# Side-chain swaps in a minibinder against a LysR substrate binding domain

The target was the LysR substrate binding domain-containing protein from Asanoa hainanensis.

Target sequence: MGCPALIGARLGTQGLPHVDLPAILGRFHESHPQVVIRLRGATGGSTAQLVEVVGGGLDLALVGTIERPAGIRLFPLGSVRCCLVCSGHNPLAGATSVTLADLAHETFVDFPVGWGIRTLVDRAFALAGVVRDVPFEAADQASALALVRNNLGVAFLPREGSETPETAVVDVTGVDLDLSVALATPADRSPSPVTAALVHAILAAAGDATAT

Starting binder: SFFKKTKEQGRKVMKNMTEEEREEYIDFLREIYEALLESGEASEEDLESMKKMVENAVEVDEELQ

The two are predicted to dock like this:
């Protein structure tokens, strides 16, 4: 067994659906069985992971963001379309379309502050001048969907993975919520060979995923 | 084919960048290629794949200028 600092990489992620990271890591492991990849999520989402990249706690992170932070090089991979999701039993399921103002009375399931989707949604409501009630914060898309499915609130979620028999996608006019997905690396240093191999694996897979 | 998909991905990523941002992106891809090459452990397939990514990004940048 080699030294972990010399043959490993620490990778941050929020489990974004448009990049099948487990599949990428599986193939990487087959090709590099002695390399240790330490995969980390963060309660504070992409914002917390970017802090760790700057601080040296992560070698790279796969993040959702709409801003370019100091000390970070961001390399776009694509975007994830976000949509409003409600229970099939919610009256909104039958609506042709709604505005953000129409949603002011709804109860929301959101991701925590610091998550890219949360930042996008907060900005959309702020620009519209609409205040929303957010009694539920979900730790991931599956948890958010479970709350929505049980009619405890509505949520803006990645469209991919949110279309289920128990839920409905609601068209919201005047809003375009595309979450940019990017690789984040430290601005002040070049990647190690292991990090470079992992970046290549992610870039190659991202090219294939966006074509489908 | 793989080559066609990679070039289309490059256009989608790069179309909203400034010229300076595209240069930075291409430099990043070159750094990745160089690191793989220096390792001596990258397969010929991985090196060729990364080389094609660099070439595609350069071509897209030329088209966007």
């Amino acid at each position: 067994m080699g030294c972990p600092a010399l043959i490993g990489a620490r990778l941050g992620t929020q489990g974004l659906p448009h990049v099948d990271l487990p599949a990428i890591l599986g193939r990487f492991h087959e090709s590099h069985p002695q390399v240790v990849i330490r995969l980390r999520g963060a309660t504070g989402g992409s914002t917390a992971q970017l802090v760790e990249v700057v601080g040296g706690g992560l070698d790279l992170a796969l993040v959702g963001t709409i801003e370019r932070p100091a000390g970070i090089r961001l390399f776009p991979l694509g975007s994830v379309r976000c949509c409003l999701v409600c229970s099939g039993h919610n009256p909104l399921a039958g609506a042709t379309s709604v505005t953000l103002a129409d949603l002011a009375h709804e109860t929301f399931v959101d991701f925590p502050v610091g998550w890219g989707i949360r930042t996008l949604v907060d900005r959309a409501f702020a620009l519209a001048g609409v205040v929303r009630d957010v009694p539920f914060e979900a730790a991931d898309q599956a948890s958010a969907l479970a709350l929505v499915r049980n009619n405890l609130g509505v949520a803006f979620l990645p469209r991919e993975g949110s279309e289920t028999p128990e839920t409905a996608v609601v068209d919201v006019t005047g809003v375009d919520l595309d979450l940019s997905v990017a690789l984040a690396t430290p601005a002040d240093r070049s990647p190690s060979p292991v990090t470079a191999a992992l970046v290549h694996a992610i870039l190659a897979a991202a090219g294939d995923a966006t074509a489908t | 084919s793989f080559f066609k998909k990679t070039k289309e991905q490059g256009r989608k990523v790069m179309k909203n960048m400034t010229e300076e941002e595209r240069e930075e992106y291409i430099d990043f891809l070159r750094e990745i290629y160089e690191a793989l090459l220096e390792s001596g452990e990258a397969s010929e397939e991985d090196l060729e794949s990364m080389k094609k990514m660099v070439e595609n990004a350069v071509e897209v940048d030329e088209e966007l200028q």

Nothing here was measured experimentally; all structures and binding effects were computational predictions.

## 1. Phe3 and Thr6

The first mutant had isoleucine in place of Phe3 and serine in place of Thr6, both in binder helix 1, where neither original residue made lasting contact with the target. The pair was predicted to be advantageous, and the mutant became the working design. Ile3 stayed off the interface and Ser6 only grazed the target's Gly207, so the contacts did not explain the gain.

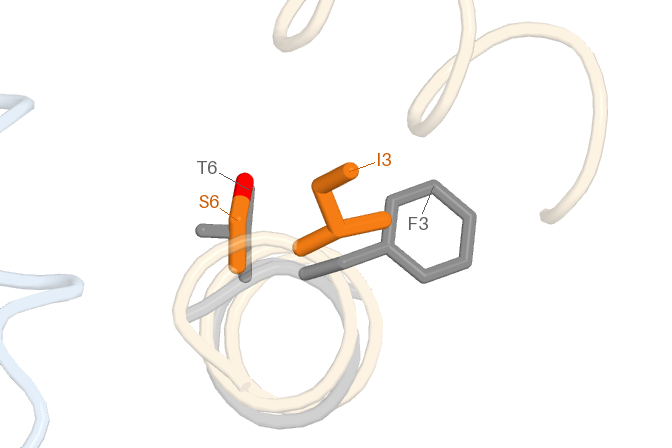
Isoleucine in place of Phe3 and serine in place of Thr6, with old side chains gray, new ones orange and no target residue (otherwise blue) near enough to draw. Only one of the repeated predictions is pictured each time, with dashes for its possible hydrogen bonds; a bond that most other predictions lack is treated as absent in the text.

## 2. Asp27 and Met50

Tryptophan went in place of Asp27, which brushed target Arg73 from helix 2, and threonine in place of Met50, which lay against target His200 from helix 3. The prediction was strongly damaging. The binder shifted: Trp27 now met His200, and Thr50 hydrogen-bonded to Arg73. Binder Gln9 and Val13 lost target Leu77, and binder Glu31 lost its salt bridge to Arg73. The new contacts apparently could not make up for those losses.

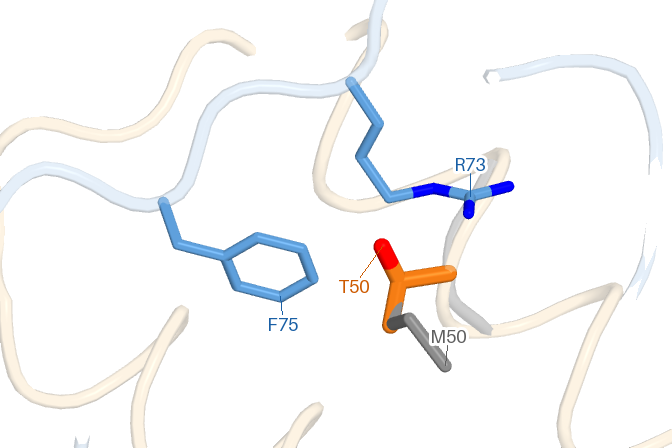
Threonine in place of Met50 near target Arg73 and Phe75, with the old binder overlaid on the new pose.

## 3. Glu31 and Leu36

Helix 2 received aspartate in place of Glu31, the salt-bridge partner of target Arg73, and methionine in place of Leu36, which rested on target Ala196, Ala197 and His200. This mutant was predicted to be damaging. Asp31 kept the bridge, while Met36 touched Ala196 and His200 but not Ala197. The shorter acid may have reached Arg73 less comfortably, although neither swap was tested alone.

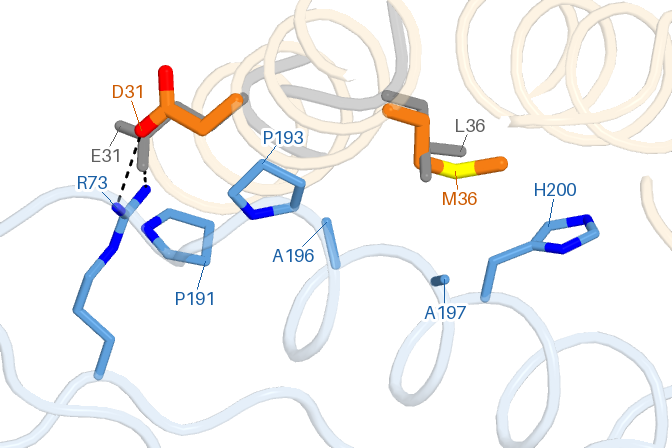
Methionine in place of Leu36 and aspartate in place of Glu31, with target Arg73, Ala196, Ala197 and His200.

## 4. Val13, Leu29 and Glu31

This mutant carried leucine in place of Val13, asparagine in place of Leu29 and methionine in place of Glu31. On the target, Val13 had covered Pro76 and Leu77, Leu29 had skimmed Leu203, and Glu31 had paired with Arg73. The combination came out as severely damaging in the prediction. No reliable binding arrangement emerged. Losing the charge pair and putting a polar amide at a hydrophobic position were both plausible causes.

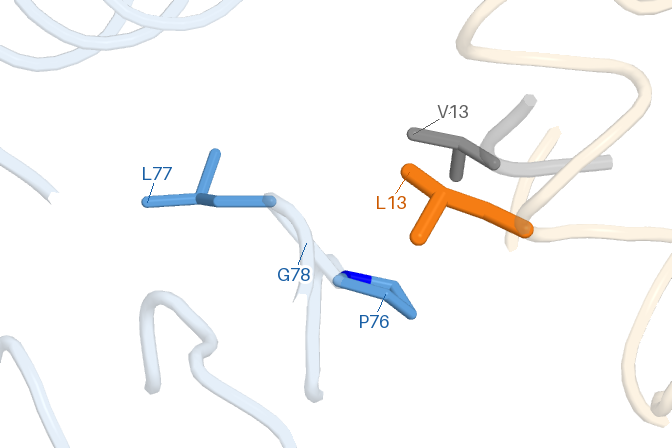
Leucine in place of Val13, beside target Pro76, Leu77 and Gly78.

## 5. Phe28 and Met53

Glutamine was put in place of Phe28, whose ring met target Arg73, Phe75 and Val199, and serine in place of Met53, which lay along His200, Leu203 and Ala204 of a target helix. Together they were predicted to be highly damaging. The binder could not be placed with confidence, probably because smaller polar groups replaced hydrophobic bulk in helices 2 and 3 at once.

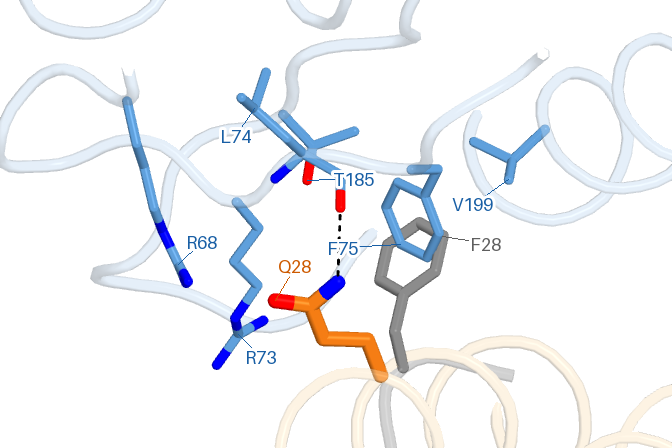
Glutamine in place of Phe28, with target Arg73, Phe75 and Val199.

## 6. Glu31 and Leu36

The swaps were alanine in place of Glu31, which bridged to target Arg73, and phenylalanine in place of Leu36, which sat on target Ala196, Ala197 and His200. Their predicted effect was very damaging, and the binder's position became uncertain. Alanine could not form a salt bridge, and a rigid ring may have fitted poorly against the target helix.

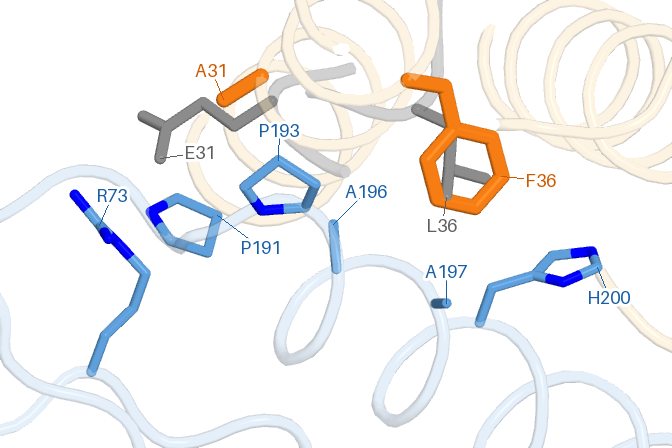
Phenylalanine in place of Leu36 and alanine in place of Glu31, near target Arg73, Ala196 and His200.

## 7. Gln9, Ala42 and Val60

Lysine in place of Gln9 came with serine in place of Ala42 and isoleucine in place of Val60. Only Gln9 had engaged the target, hydrogen-bonding to the backbone of its Leu77. The mutant was predicted to be tolerated, with no appreciable change, and was not carried forward. Lys9 bonded instead to the backbone of target Ala206 and touched Gly207, perhaps an even trade. Ser42 and Ile60 remained off the interface.

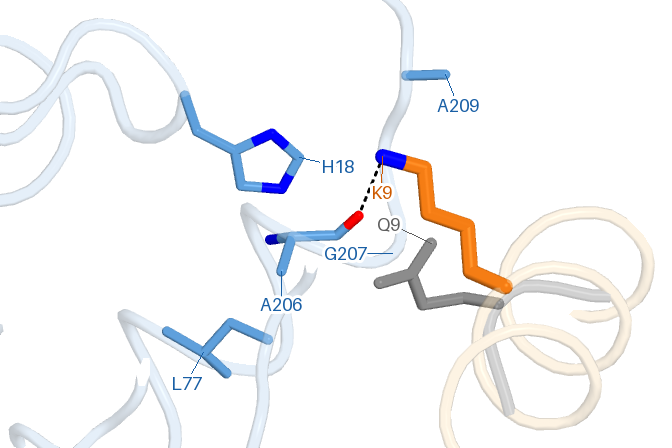
Lysine in place of Gln9, with target Leu77, Ala206 and Gly207.

## 8. Phe2 and Ser49

Leucine stood in place of Phe2, which grazed target Ala204, and asparagine in place of Ser49, which hydrogen-bonded to target His200 from helix 3. A strongly damaging effect was predicted. Leu2 made glancing contact with target Ala204 and Asp208, and Asn49 only brushed His200. The lost hydrogen bond was the likelier cause, as the longer amide may not have suited the spacing that fitted a hydroxyl.

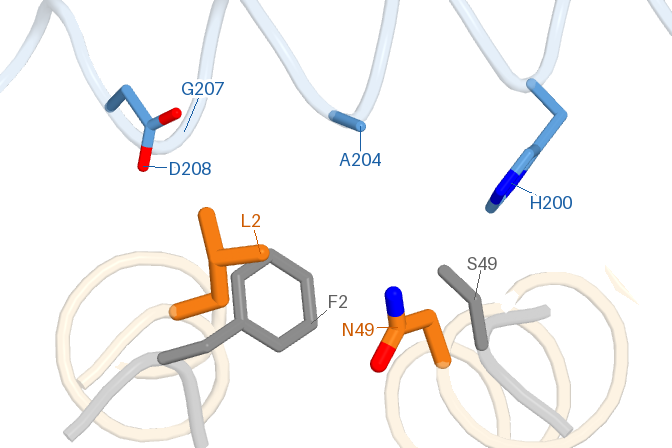
Leucine in place of Phe2 and asparagine in place of Ser49, with target His200, Ala204 and Asp208.

## 9. Phe2, Ile32 and Met53

This mutant had tryptophan in place of Phe2, serine in place of Ile32 and threonine in place of Met53. Phe2 had scarcely reached target Ala204, whereas Ile32 had nestled against target Pro191, Ala196 and Val199, and Met53 against His200, Leu203 and Ala204. The set was predicted to be damaging. The binder sat differently, with Trp2 on target Leu6, His32, Pro193 and Ala197. Ser32 kept only Pro191 and Thr53 had no stable partner, suggesting that the small polar residues could not hold the original arrangement.

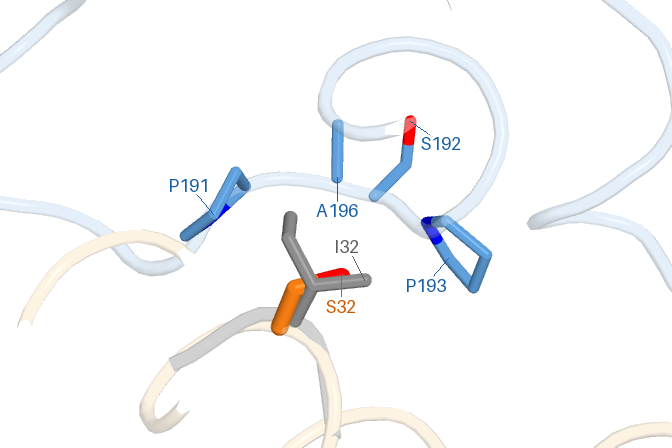
Serine in place of Ile32 near target Pro191 and Ala196, with the old binder overlaid on the new pose.

## 10. Asp27, Phe28 and Glu31

Helix 2 took leucine in place of Asp27, isoleucine in place of Phe28 and arginine in place of Glu31. All had contacted target Arg73, Asp27 only faintly, and Phe28 had also met target Phe75 and Val199. The swaps were computed to be severely damaging, and no dependable pose was found. Removing acids and adding a positive charge beside Arg73 probably turned attraction into repulsion.

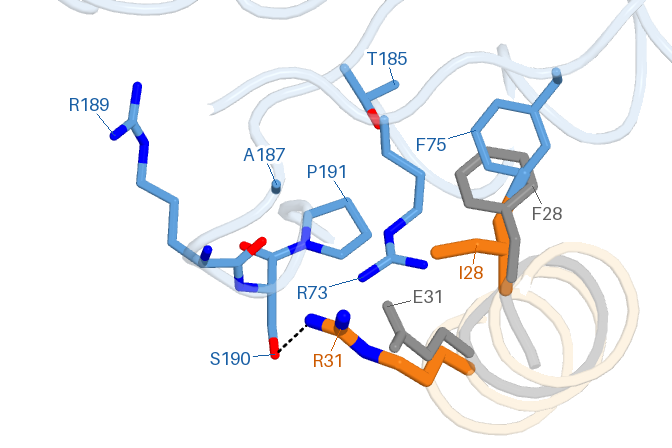
Isoleucine in place of Phe28 and arginine in place of Glu31, with target Arg73, Phe75 and Ser190.

## 11. Lys5 and Ala35

Proline went in place of Lys5, which had no consistent target contact in the working design, and leucine in place of Ala35, which lightly touched target Pro191, Pro193 and Ala196. The predicted result was damaging. Leu35 pressed against Pro191 and Ala196, and binder Glu31 gained a hydrogen bond to target Ser190, but binder Ile32 lost Pro191. Leucine may have crowded its neighbor, or proline may have disturbed helix 1.

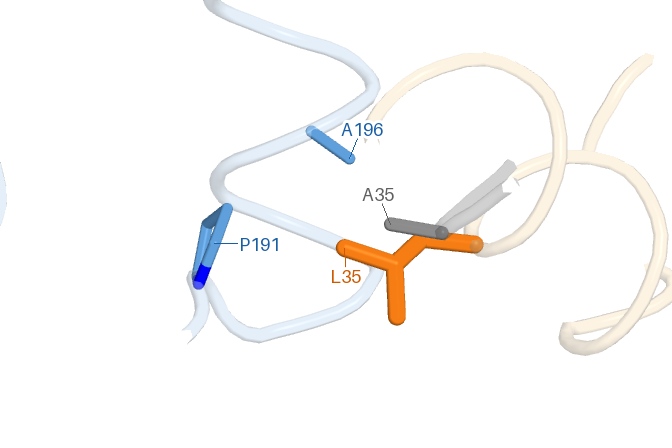
Leucine in place of Ala35, beside target Pro191 and Ala196.

## 12. Phe2 and Ser49

Tyrosine in place of Phe2, at the fringe of target Ala204, was paired with leucine in place of Ser49, the hydrogen-bond partner of target His200. This was predicted to be highly damaging. No trustworthy complex resulted, so new contacts could not be assigned. Leucine's side chain could not hydrogen-bond to the histidine, again suggesting a role for the serine hydroxyl.

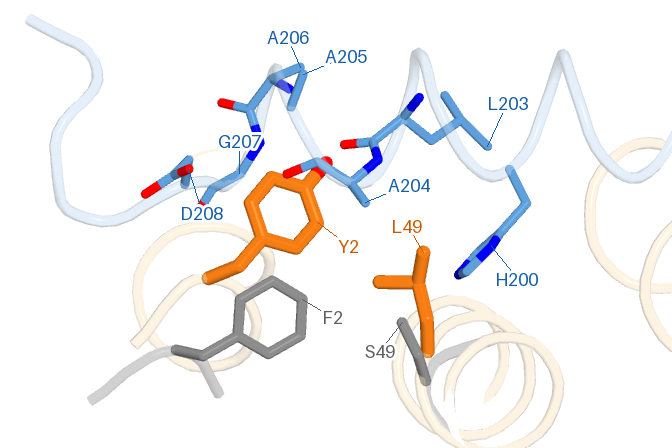
Tyrosine in place of Phe2 and leucine in place of Ser49, overlaid on the earlier pose near target His200, Ala204 and Asp208.

## 13. Ala35, Leu36 and Glu41

The mutant combined threonine in place of Ala35, methionine in place of Leu36 and leucine in place of Glu41. Ala35 had skimmed target Pro191, Pro193 and Ala196, Leu36 had rested on Ala196, Ala197 and His200, and Glu41, in a binder loop, had no regular partner. Predicted to be advantageous, it became the working design.

Thr35 settled on Ala196, and Met36 on Ala196 and His200. Leu41 lay against target Pro193 and made a backbone hydrogen bond to target His32. Binder Glu31 also gained contact with target Ser190 and Pro191, hydrogen-bonding to the serine. The new hydrophobic contact from the loop plausibly helped, but no swap could be credited alone. Met36 had also appeared in mutant 3, so its company evidently mattered.

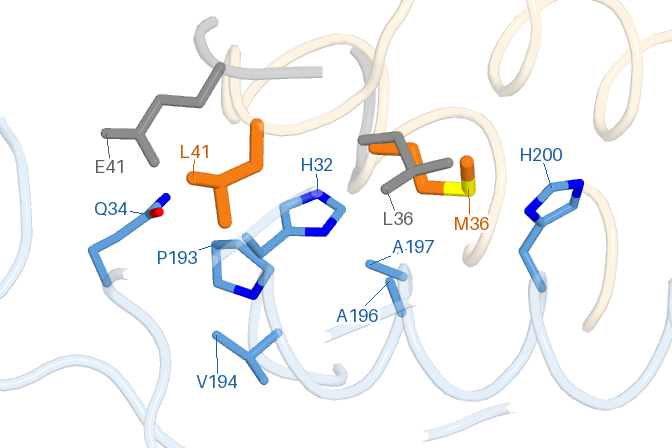
Methionine in place of Leu36 and leucine in place of Glu41, with target His32, Pro193, Ala196 and His200.

## 14. Phe2, Thr35 and Leu41

Valine was put in place of Phe2, tyrosine in place of Thr35 and proline in place of Leu41. On the target, Phe2 had brushed Asp208, Thr35 had met Ala196, and Leu41 had engaged His32 and Pro193. The prediction was very damaging. The binder adopted another pose, with Tyr35 on target Leu203, Pro41 just reaching target Pro76 and Val2 free. Tyrosine may have been too bulky for the original site, and proline may have reshaped the loop.

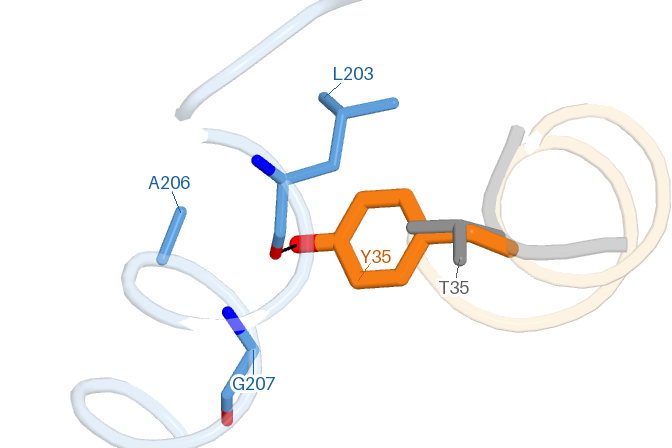
Tyrosine in place of Thr35 near target Leu203, Ala206 and Gly207, with the old binder overlaid on the new pose.

## 15. Phe2 and Phe28

This mutant had leucine in place of Phe2, which grazed target Asp208, and aspartate in place of Phe28, which lay against target Arg73 and Phe75. The pair was predicted to be advantageous and entered the working design. Leu2 still only grazed Asp208, while Asp28 kept the ring's partners and added a salt bridge to Arg73. That charge pairing was the likelier source of the gain, though it was not isolated. Position 28 evidently did not require an aromatic ring.

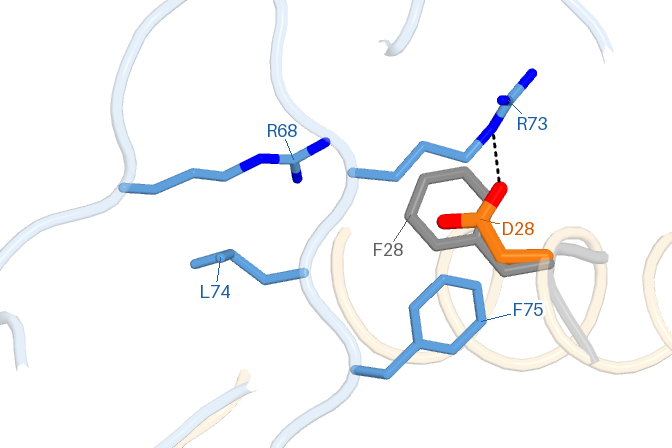
Aspartate in place of Phe28, with target Arg68, Arg73, Leu74 and Phe75.

## The final design and what the target favored

Mutant 15 was the best overall, predicted to be far better than the start. It carried Leu2, Ile3, Ser6, Asp28, Thr35, Met36 and Leu41.

Final binder: SLIKKSKEQGRKVMKNMTEEEREEYIDDLREIYETMLESGLASEEDLESMKKMVENAVEVDEELQ

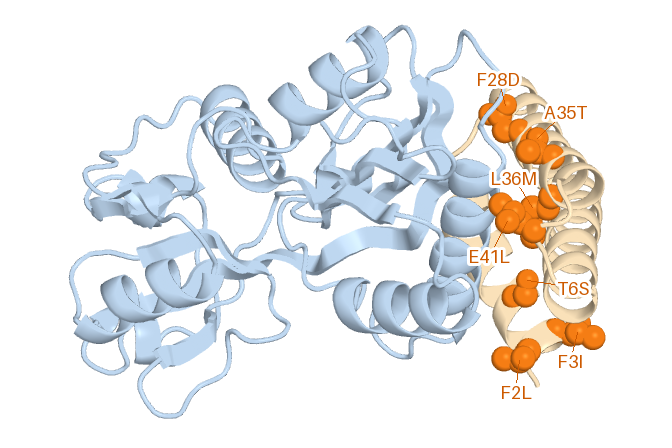
The final complex, with the target pale blue, the binder pale orange and side chains that differ from the start as orange spheres.

The predictions favored acids on helix 2 facing the target's arginines: Asp28 and Glu31 at Arg73, and Glu24 at Arg68. Along the target helix from Pro193 to Ala204, they favored aliphatic side chains at binder positions 32, 36, 41, 50 and 53, a compact residue such as threonine at 35, and serine at 49 to hydrogen-bond with target His200. Binder Val13, Met17, Tyr25 and Leu29 gave hydrophobic cover to the target strand from Phe75 to Leu77, while position 9 accepted glutamine or lysine as a donor to the target backbone.

Because swaps were always combined, each preference remained an inference. With that caution, the predictions argued against removing the acid at binder position 31, replacing Ser49, placing small polar residues at 29, 32, 50 or 53, and introducing aromatic rings at 35 or 36 or proline at 5 or 41.